User: A lone tryptophan sits in a loop beside charged helices at this site on my target, elongation factor P hydroxylase from Gammaproteobacteria. How does my nanobody meet that surface?

Target: MSHAYQDLIKIFNDTFFAEYNTKLELGNDEPIYLPADDAVPYHRIVFARGFYASAMHEIAHWCVAGPQRRLLEDFGYWYEPDGRTEQVQAEFEKVEIRPQAYEWILSLSAGFPFTVSCDNLNGDFEPDRLAFMAKVHQEVVRIFEQGIPPRVEQLSQALREFYQVPELQLCQFEVK

Starting binder: EVQLVESGGGLVQAGGSLRLSCVASGIDVRDDFLAWYRQPPGNERDWVATIWDDDIDYADSVKGRFTVSRDNAKNTLYLQMNSLEPEDTATYYCWDFWDAIWGQGTLVTVSS

The two are predicted to dock like this:
């Protein structure tokens, strides 16, 4: 199955624009989330470089973000309380567990391969990729036990309909 | 709708203990990614601790002295502060990562 980011843009916008006043759009080199303002009266999730995986990653962070966070501009950090990343870098793994669990669910809903993103964790000491993926997997298990959150469920259903993917089962989520 | 309210601050002598509370509404403390930060007078906010599910991390300056816990029935996050030092003097805030919400803060003053 071919994965064009243009299809993801259409699916996202059809799913969420009416209820959340939010659109997904292609940007340049850096991701950004832009809340609505007088010039552009809708929120924008801007993903970088035209990669399908990059768009899915930003969507997943948006799905974690609560109502008040969705009113704030974000330059792709999503978790820094005052524009600094210094203290949050030590906790970067924790801030990424839930978003990447959502990304995994959404990626499989599109029939798209999922790979954990460890690039923002540290340049000098590489975290164990399999250990991080296991934590993300534990969060997926928890999500299936408690119920898939509404925005993830809505988009998962839309993606599965478009890509002809059957209902997901927990056994499809493998740590490798 | 999402609201965090800190309490329990006050004046305490060095070596003493204090327990701060953060009562949450609009979120569930069991399922959210929460933190304690502090702002010493005239300085920027410093990270103190984070809690995600059962995983708790502390800043090096407070390890072994501060303990985070929660009471799910009261939807409350706690910070137990022991062996307090004058350098711990700050306004203490709780923070919700997913909704980007600060509490209003509670002042802790540690006298020598």
């Amino acid at each position: 199955m071919s994965h064009a980011y243009q299809d993801l843009i259409k699916i996202f916008n059809d799913t969420f624009f009416a209820e959340y006043n939010t659109k997904l759009e292609l940007g340049n080199d850096e991701p950004i989330y832009l809340p609505a303002d007088d010039a552009v009266p809708y929120h924008r999730i801007v993903f970088a470089r035209g990669f399908y995986a990059s768009a899915m990653h930003e969507i997943a962070h948006w799905c974690v973000a609560g109502p008040q966070r969705r009113l704030l501009e974000d330059f792709g950090y999503w978790y820094e309380p005052d524009g600094r990343t210094e203290q949050v870098q030590a906790e970067f793994e924790k801030v990424e567990i839930r978003p990447q669990a959502y990304e995994w669910i959404l990626s499989l809903s599109a029939g798209f391969p999922f790979t954990v993103s460890c690039d923002n964790l540290n340049g000098d000491f590489e975290p164990d990729r399999l250990a991080f993926m296991a934590k993300v997997h534990q969060e997926v298990v928890r999500i299936f036990e408690q119920g898939i959150p509404p925005r993830v469920e809505q988009l998962s259903q839309a993606l599965r309909e478009f890509y002809q993917v059957p209902e997901l089962q927990l056994c499809q989520f493998e740590v490798k | 709708e999402v609201q965090l309210v800190e309490s329990g601050g006050g004046l305490v002598q060095a070596g003493g203990s204090l327990r701060l509370s953060c009562v949450a509404s609009g979120i569930d403390v069991r399922d959210d990614f929460l933190a304690w930060y502090r702002q010493p007078p005239g300085n920027e906010r410093d990270w103190v601790a984070t809690i995600w599910d059962d995983d708790i991390d502390y800043a090096d300056s407070v390890k072994g002295r501060f303990t985070v816990s929660r009471d799910n029935a009261k939807n409350t996050l706690y910070l137990q502060m022991n062996s307090l030092e004058p350098e711990d003097t700050a306004t203490y805030y709780c923070w919700d990562f997913w909704d980007a919400i600060w509490g209003q803060g509670t002042l802790v003053t540690v006298s020598s």

Advisor: Every structure and outcome here is computed, so binding is a model's prediction rather than a measurement. Numbering runs sequentially along each chain, without an antibody scheme. The binder's CDR3 loop lies against the target's Gly66, Gln68 and Arg69, while CDR1 and CDR2 face the helix bearing Glu91, Lys94, Val95 and Arg98. Each round mutates the reference, meaning the best binder so far.

User: Is binding preserved in the Arg30Tyr + Thr50Arg + Asp99Leu variant?

Advisor: No, predicted binding is greatly reduced, and no reliable pose emerges. In the reference, binder Thr50 rests on target Glu91, Asp99 hydrogen-bonds to the target backbone at Gln68 and Arg69, and Arg30 only grazes target Arg142. The three effects cannot be separated.

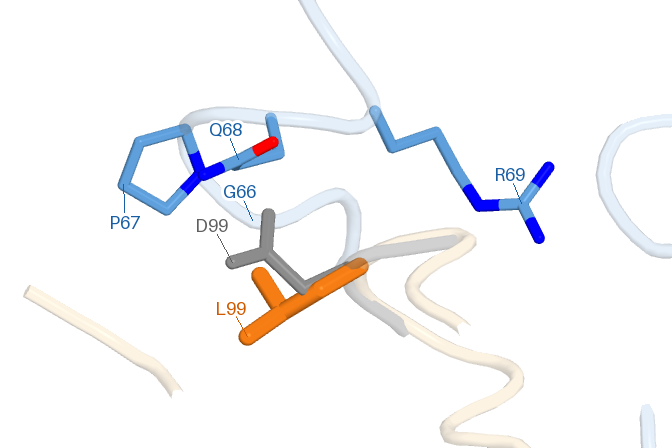
Asp99Leu is overlaid on the earlier pose near target Gly66 to Arg69, with the old side chain gray, the new one orange and target residues blue. In every panel, a dashed line is a polar contact in that particular model; a bond that most other predictions lack is treated as absent in the text.

User: Tell me whether Phe33Asn leaves binding better or worse than the reference.

Advisor: Far worse, by prediction. The binder's ring lies against target Lys94 and Val95, and with asparagine the complex cannot be placed confidently. A small polar amide is probably poor cover for valine and the hydrocarbon stem of lysine.

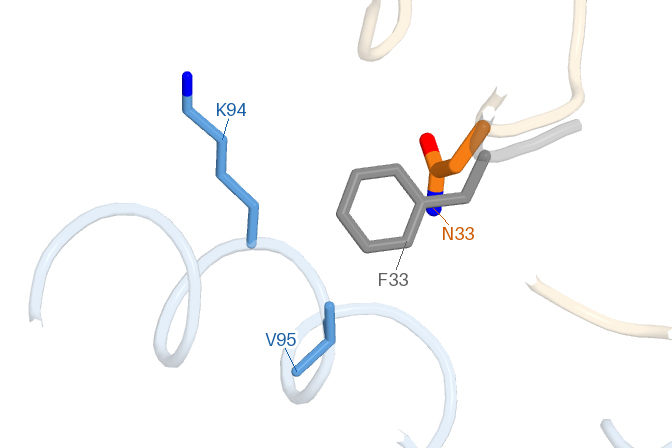
Phe33Asn is shown with target Lys94 and Val95.

User: Suppose someone swaps in Asp31Ser + Asp57Arg + Ala100Gln. Is that an upgrade?

Advisor: No, a large predicted downgrade, with an uncertain pose. The mutations remove the acids that pair with target Arg142 and Lys94, and enlarge the alanine resting on target Arg69. Arginine may also repel that lysine, though no single cause is isolated.

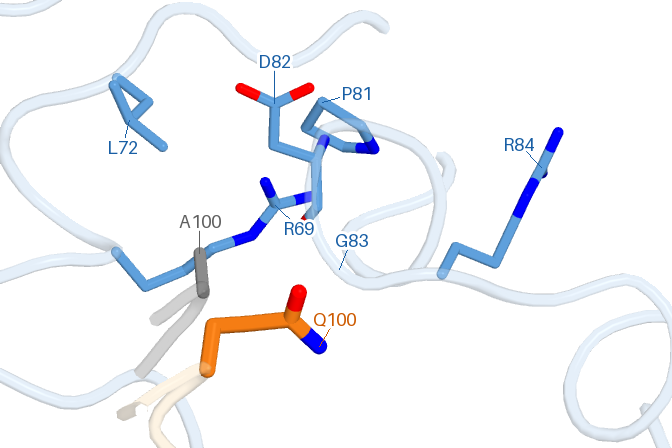
Ala100Gln is shown near target Arg69, Leu72 and Pro81.

User: Explain whether Phe97Gln gains or loses affinity.

Advisor: Neither; modelled affinity is about conserved, and the reference stays. Glutamine keeps the backbone hydrogen bond to target Arg69 and the packing on Val95, but gives up Tyr79. Binder Val2 gains a backbone hydrogen bond to target Gln68. An aromatic ring seems dispensable here.

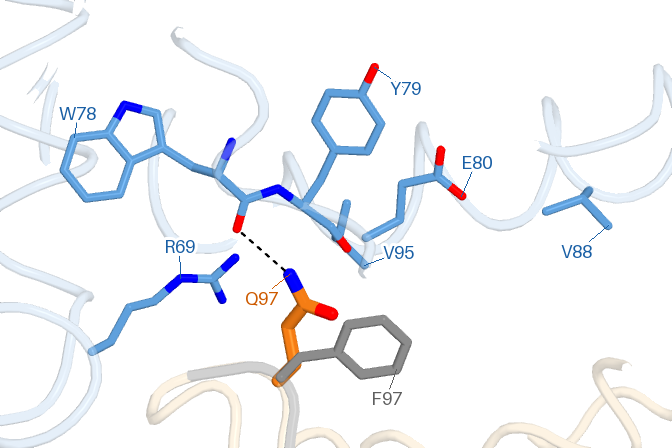
Phe97Gln is shown among target Arg69, Tyr79 and Val95.

User: Does binding survive Asp55Glu + Asp57Tyr + Phe97Asp?

Advisor: No, it is predicted to fall steeply, leaving no dependable pose. Both binder aspartates form salt bridges with target Lys94 in the reference; one is lengthened and the other becomes a bulky ring. A charge also replaces the ring beside target Val95. Any of these could contribute.

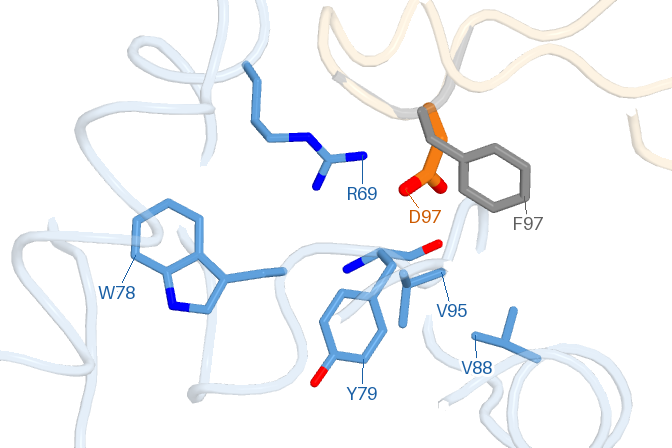
Phe97Asp is overlaid on the earlier pose near target Arg69, Tyr79 and Val95.

User: Does Asp57Ser leave binding better or worse?

Advisor: Better in the prediction, so this becomes the reference. The salt bridge to target Lys94 gives way to hydrogen bonds with both Glu91 and Lys94, and binder Trp52 gains packing on target Ile97. A small neutral hydroxyl plausibly suits these neighboring opposite charges, whereas aspartate attracts one and repels the other.

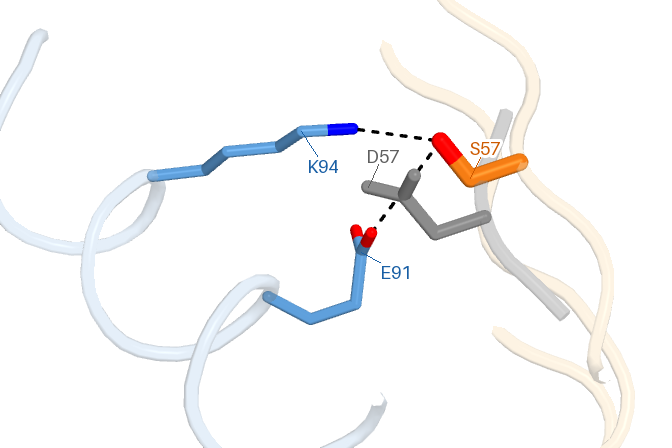
Asp57Ser is shown with target Glu91 and Lys94.

User: Would Asp31Glu + Asp55Gln + Ser57Glu be an upgrade?

Advisor: No, a severe computed downgrade, without a trustworthy pose. Binder position 55 loses the charge that pairs with target Lys94, and position 57 brings an acid back near target Glu91. Both look unfavorable, but lengthening Asp31, whose backbone bonds to target Arg98, may matter too.

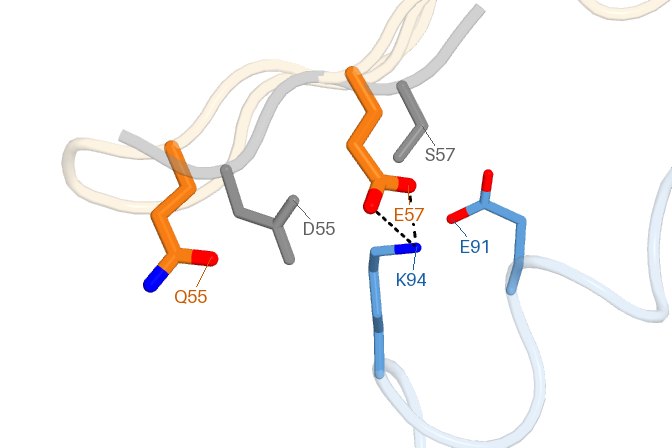
Ser57Glu and Asp55Gln are shown beside target Glu91 and Lys94.

User: Does Asp31Ala + Tyr58Phe + Ala100Leu gain or lose affinity?

Advisor: It loses a great deal of predicted affinity. Binder position 31 loses its backbone hydrogen bond to target Arg98, and position 58 its faint touch on target Gln87. Yet Leu100 keeps target Arg69 and adds Trp78, and neighboring binder residues gain packing. The contacts do not readily explain so large a drop.

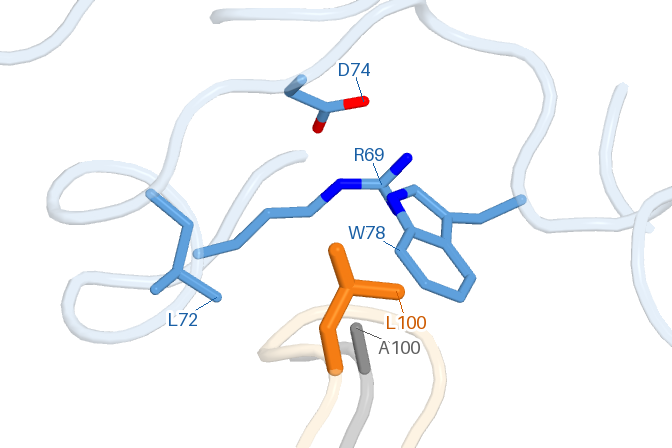
Ala100Leu is shown with target Arg69, Leu72 and Trp78.

User: Is binding preserved with Thr50Arg + Trp52Leu + Asp99Trp?

Advisor: No, expected binding is sharply reduced, and the pose is unresolved. Three footholds change together: Thr50 hydrogen-bonds to target Glu91, Trp52 covers target Ile97, Arg98 and Glu139, and Asp99 holds the target backbone. Their shares of the loss are unknown.

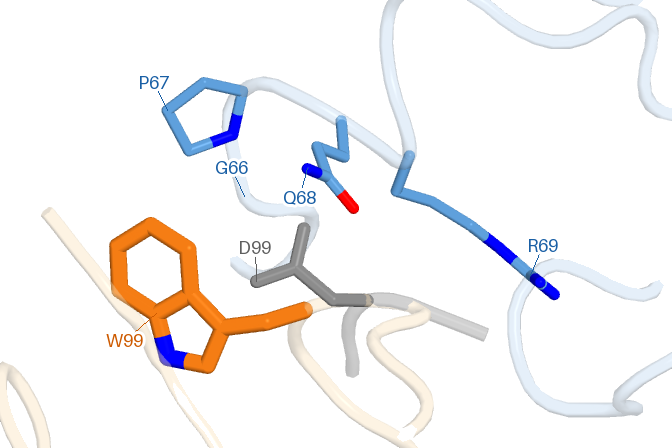
Asp99Trp is shown against target Gly66 to Arg69.

User: Tell me whether Asp99Leu alone is better or worse.

Advisor: Worse, as modelled. Aspartate nestles against target Gly66 and hydrogen-bonds to the backbone of Gln68 and Arg69, while leucine merely brushes Arg69. Binder Trp95 also loses contact with target Pro81. The likely reason is that a carboxylate can accept hydrogen bonds from backbone amides and a hydrocarbon cannot.

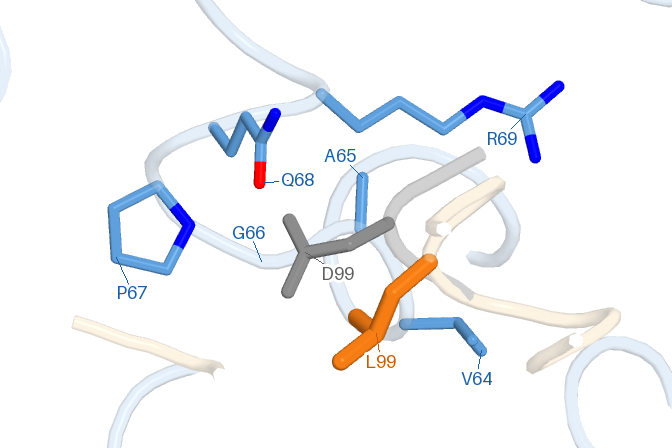
Asp99Leu is shown along target Val64 to Arg69.

User: Suppose the binder takes Phe33Asn + Asp55Asn + Ser57Asn. Is that an upgrade?

Advisor: No, a major predicted downgrade, with no convincing pose. All three original residues engage target Lys94, through packing, a salt bridge and a hydrogen bond respectively. Phe33Asn is very damaging alone in the starting design, so this says little about the other two.

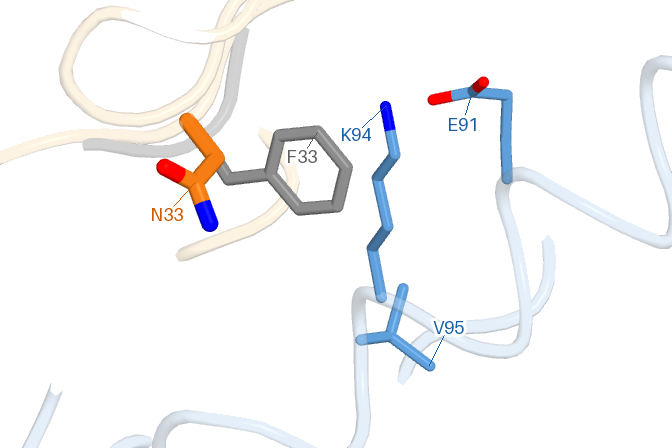
Phe33Asn is overlaid on the earlier pose near target Glu91, Lys94 and Val95.

User: Explain whether Arg30Ser + Asp53His + Phe97Leu gains or loses affinity.

Advisor: It gains predicted affinity, and all three mutations enter the reference. Binder Asp53 has no steady contact, whereas histidine hydrogen-bonds to target Glu139 and Arg142 and lies against that arginine. Leu97 keeps target Val95, leaves Pro81 and bonds through its backbone to Arg69; position 30 stays unengaged. Binder Asp31 gains a salt bridge to target Arg98, while Trp98 loses its packing on target Val95. Histidine, able to donate and accept hydrogen bonds, is a plausible contributor, but this round does not isolate it.

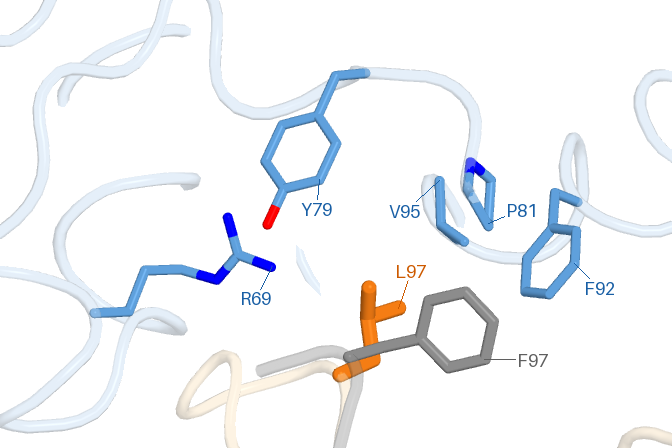
Phe97Leu is shown among target Arg69, Pro81 and Val95.

User: Does binding hold up in His53Asp + Leu97Met + Ile101Gln?

Advisor: No, computed binding is reduced. Binder position 53 lets go of target Glu139 and Arg142, Met97 keeps target Val95 but loses the bond to Arg69, and Gln101 scarcely reaches target Gln68, where isoleucine sits snugly. Other contacts shift both ways, so the cause cannot be pinned on one mutation.

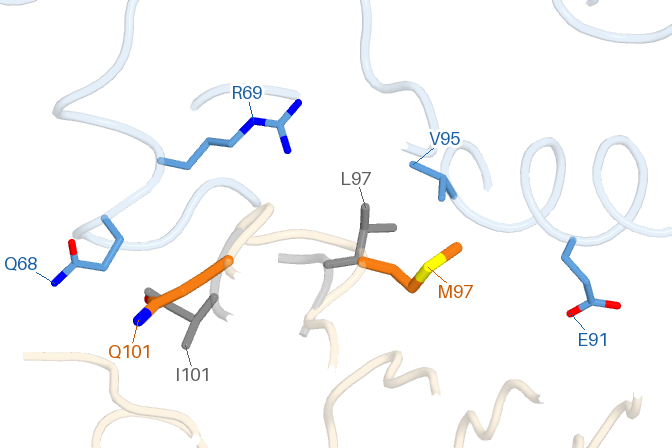
Leu97Met and Ile101Gln are shown with target Gln68, Arg69 and Val95.

User: Is binding better or worse with Ala59Ile?

Advisor: Neither; predicted binding looks about equal, and alanine stays. Both side chains only skim target Gln87, although binder Thr50 gains packing on target Glu91. Extra bulk at this edge apparently finds little to hold.

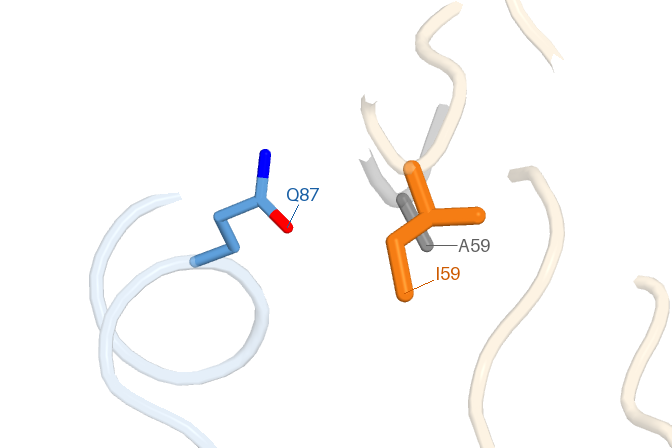
Ala59Ile is shown beside target Gln87.

User: Would swapping in Phe33Trp be an upgrade?

Advisor: No, more of a wash in the prediction, so phenylalanine stays. Tryptophan covers the same target Lys94 and Val95, while binder Ser57 loses its hydrogen bond to that lysine. Set beside asparagine, this suggests that either aromatic ring supplies the packing needed.

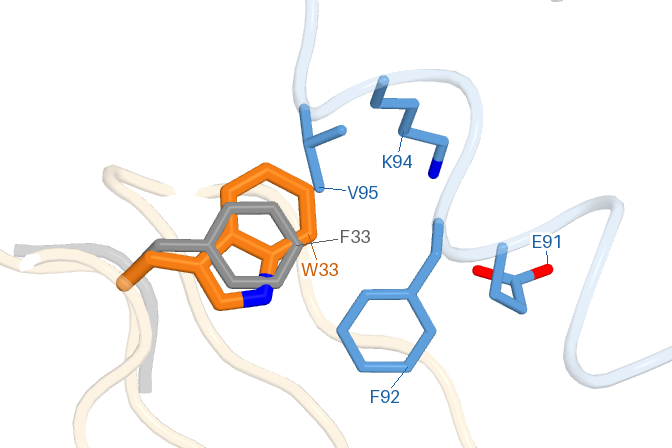
Phe33Trp is shown with target Glu91, Phe92, Lys94 and Val95.

User: Does Leu97Gln gain or lose affinity against the reference?

Advisor: It gains modelled affinity and is carried forward. Glutamine retains the backbone bond to target Arg69 and the contact with Val95, and adds packing on Trp78, the loop tryptophan. Its longer reach may help. The earlier Phe97Gln is neutral and lacks that contact, so the benefit seems to depend on the residue replaced and the surrounding design.

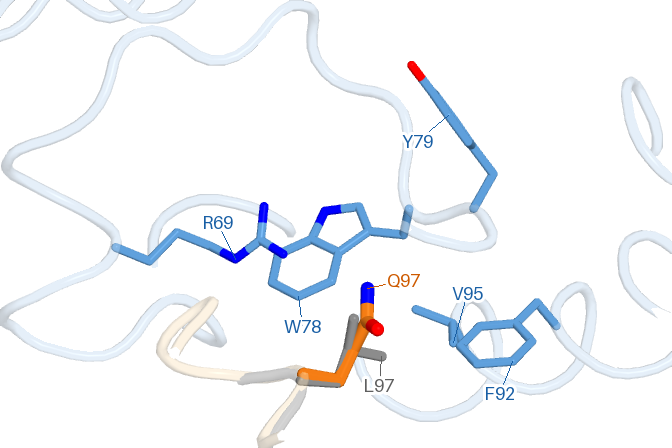
Leu97Gln is shown among target Arg69, Trp78 and Val95.

User: Is binding preserved in the His53Glu variant?

Advisor: No, it is predicted to be reduced, so histidine stays. Glutamate forms a salt bridge with target Arg142 and still lies against it, but trades the hydrogen bond to target Glu139 for a close approach of like charges. That repulsion probably outweighs both the bridge and a backbone bond gained between binder Asp31 and target Arg98.

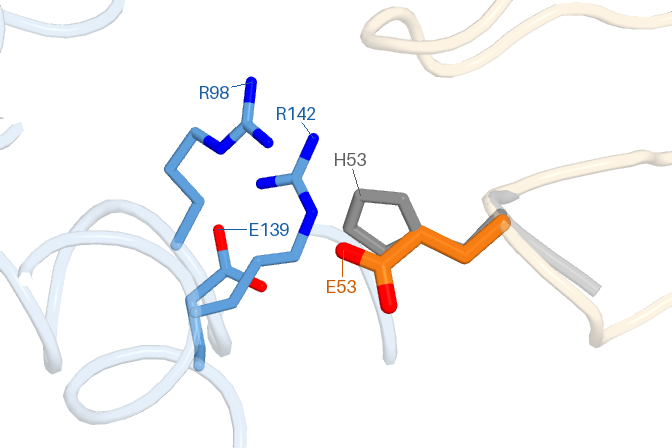
His53Glu is shown with target Arg98, Glu139 and Arg142.

User: Which design comes out best, and what does this target want?

Advisor: The best carries Arg30Ser + Asp53His + Asp57Ser + Phe97Gln. Its predicted binding is far better than the starting design's, and its interface is modelled with confidence.

Final binder: EVQLVESGGGLVQAGGSLRLSCVASGIDVSDDFLAWYRQPPGNERDWVATIWHDDISYADSVKGRFTVSRDNAKNTLYLQMNSLEPEDTATYYCWDQWDAIWGQGTLVTVSS

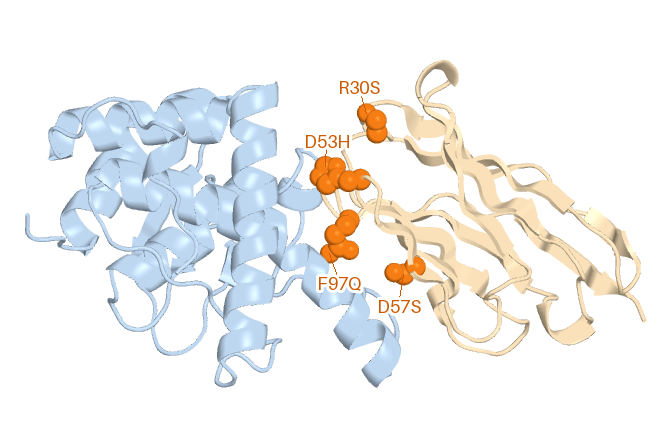
The whole final complex shows the target in pale blue and the binder in pale orange, with side chains that differ from the start as orange spheres.

The predictions favor an aromatic ring at binder position 33, over target Phe92, Lys94 and Val95, and aspartate at 99, against the target backbone at Gln68 and Arg69. Where the target pairs opposite charges, they favor versatile hydrogen-bonding side chains: serine at 57 for Glu91 and Lys94, and histidine at 53 for Glu139 and Arg142. Position 97 accepts several uncharged residues, with glutamine preferred to leucine in the final setting.

Binder Asp31 and Asp55 supply salt bridges, and Tyr37, Trp47, Trp52, Trp95, Trp98 and Trp102 supply packing, though none is tested alone. Extra bulk at 59 brings no expected gain. The predictions argue against a small polar residue at 33, a hydrophobic one at 99, and acids at 53 or 57, where the target's inviting positive charge has a glutamate beside it.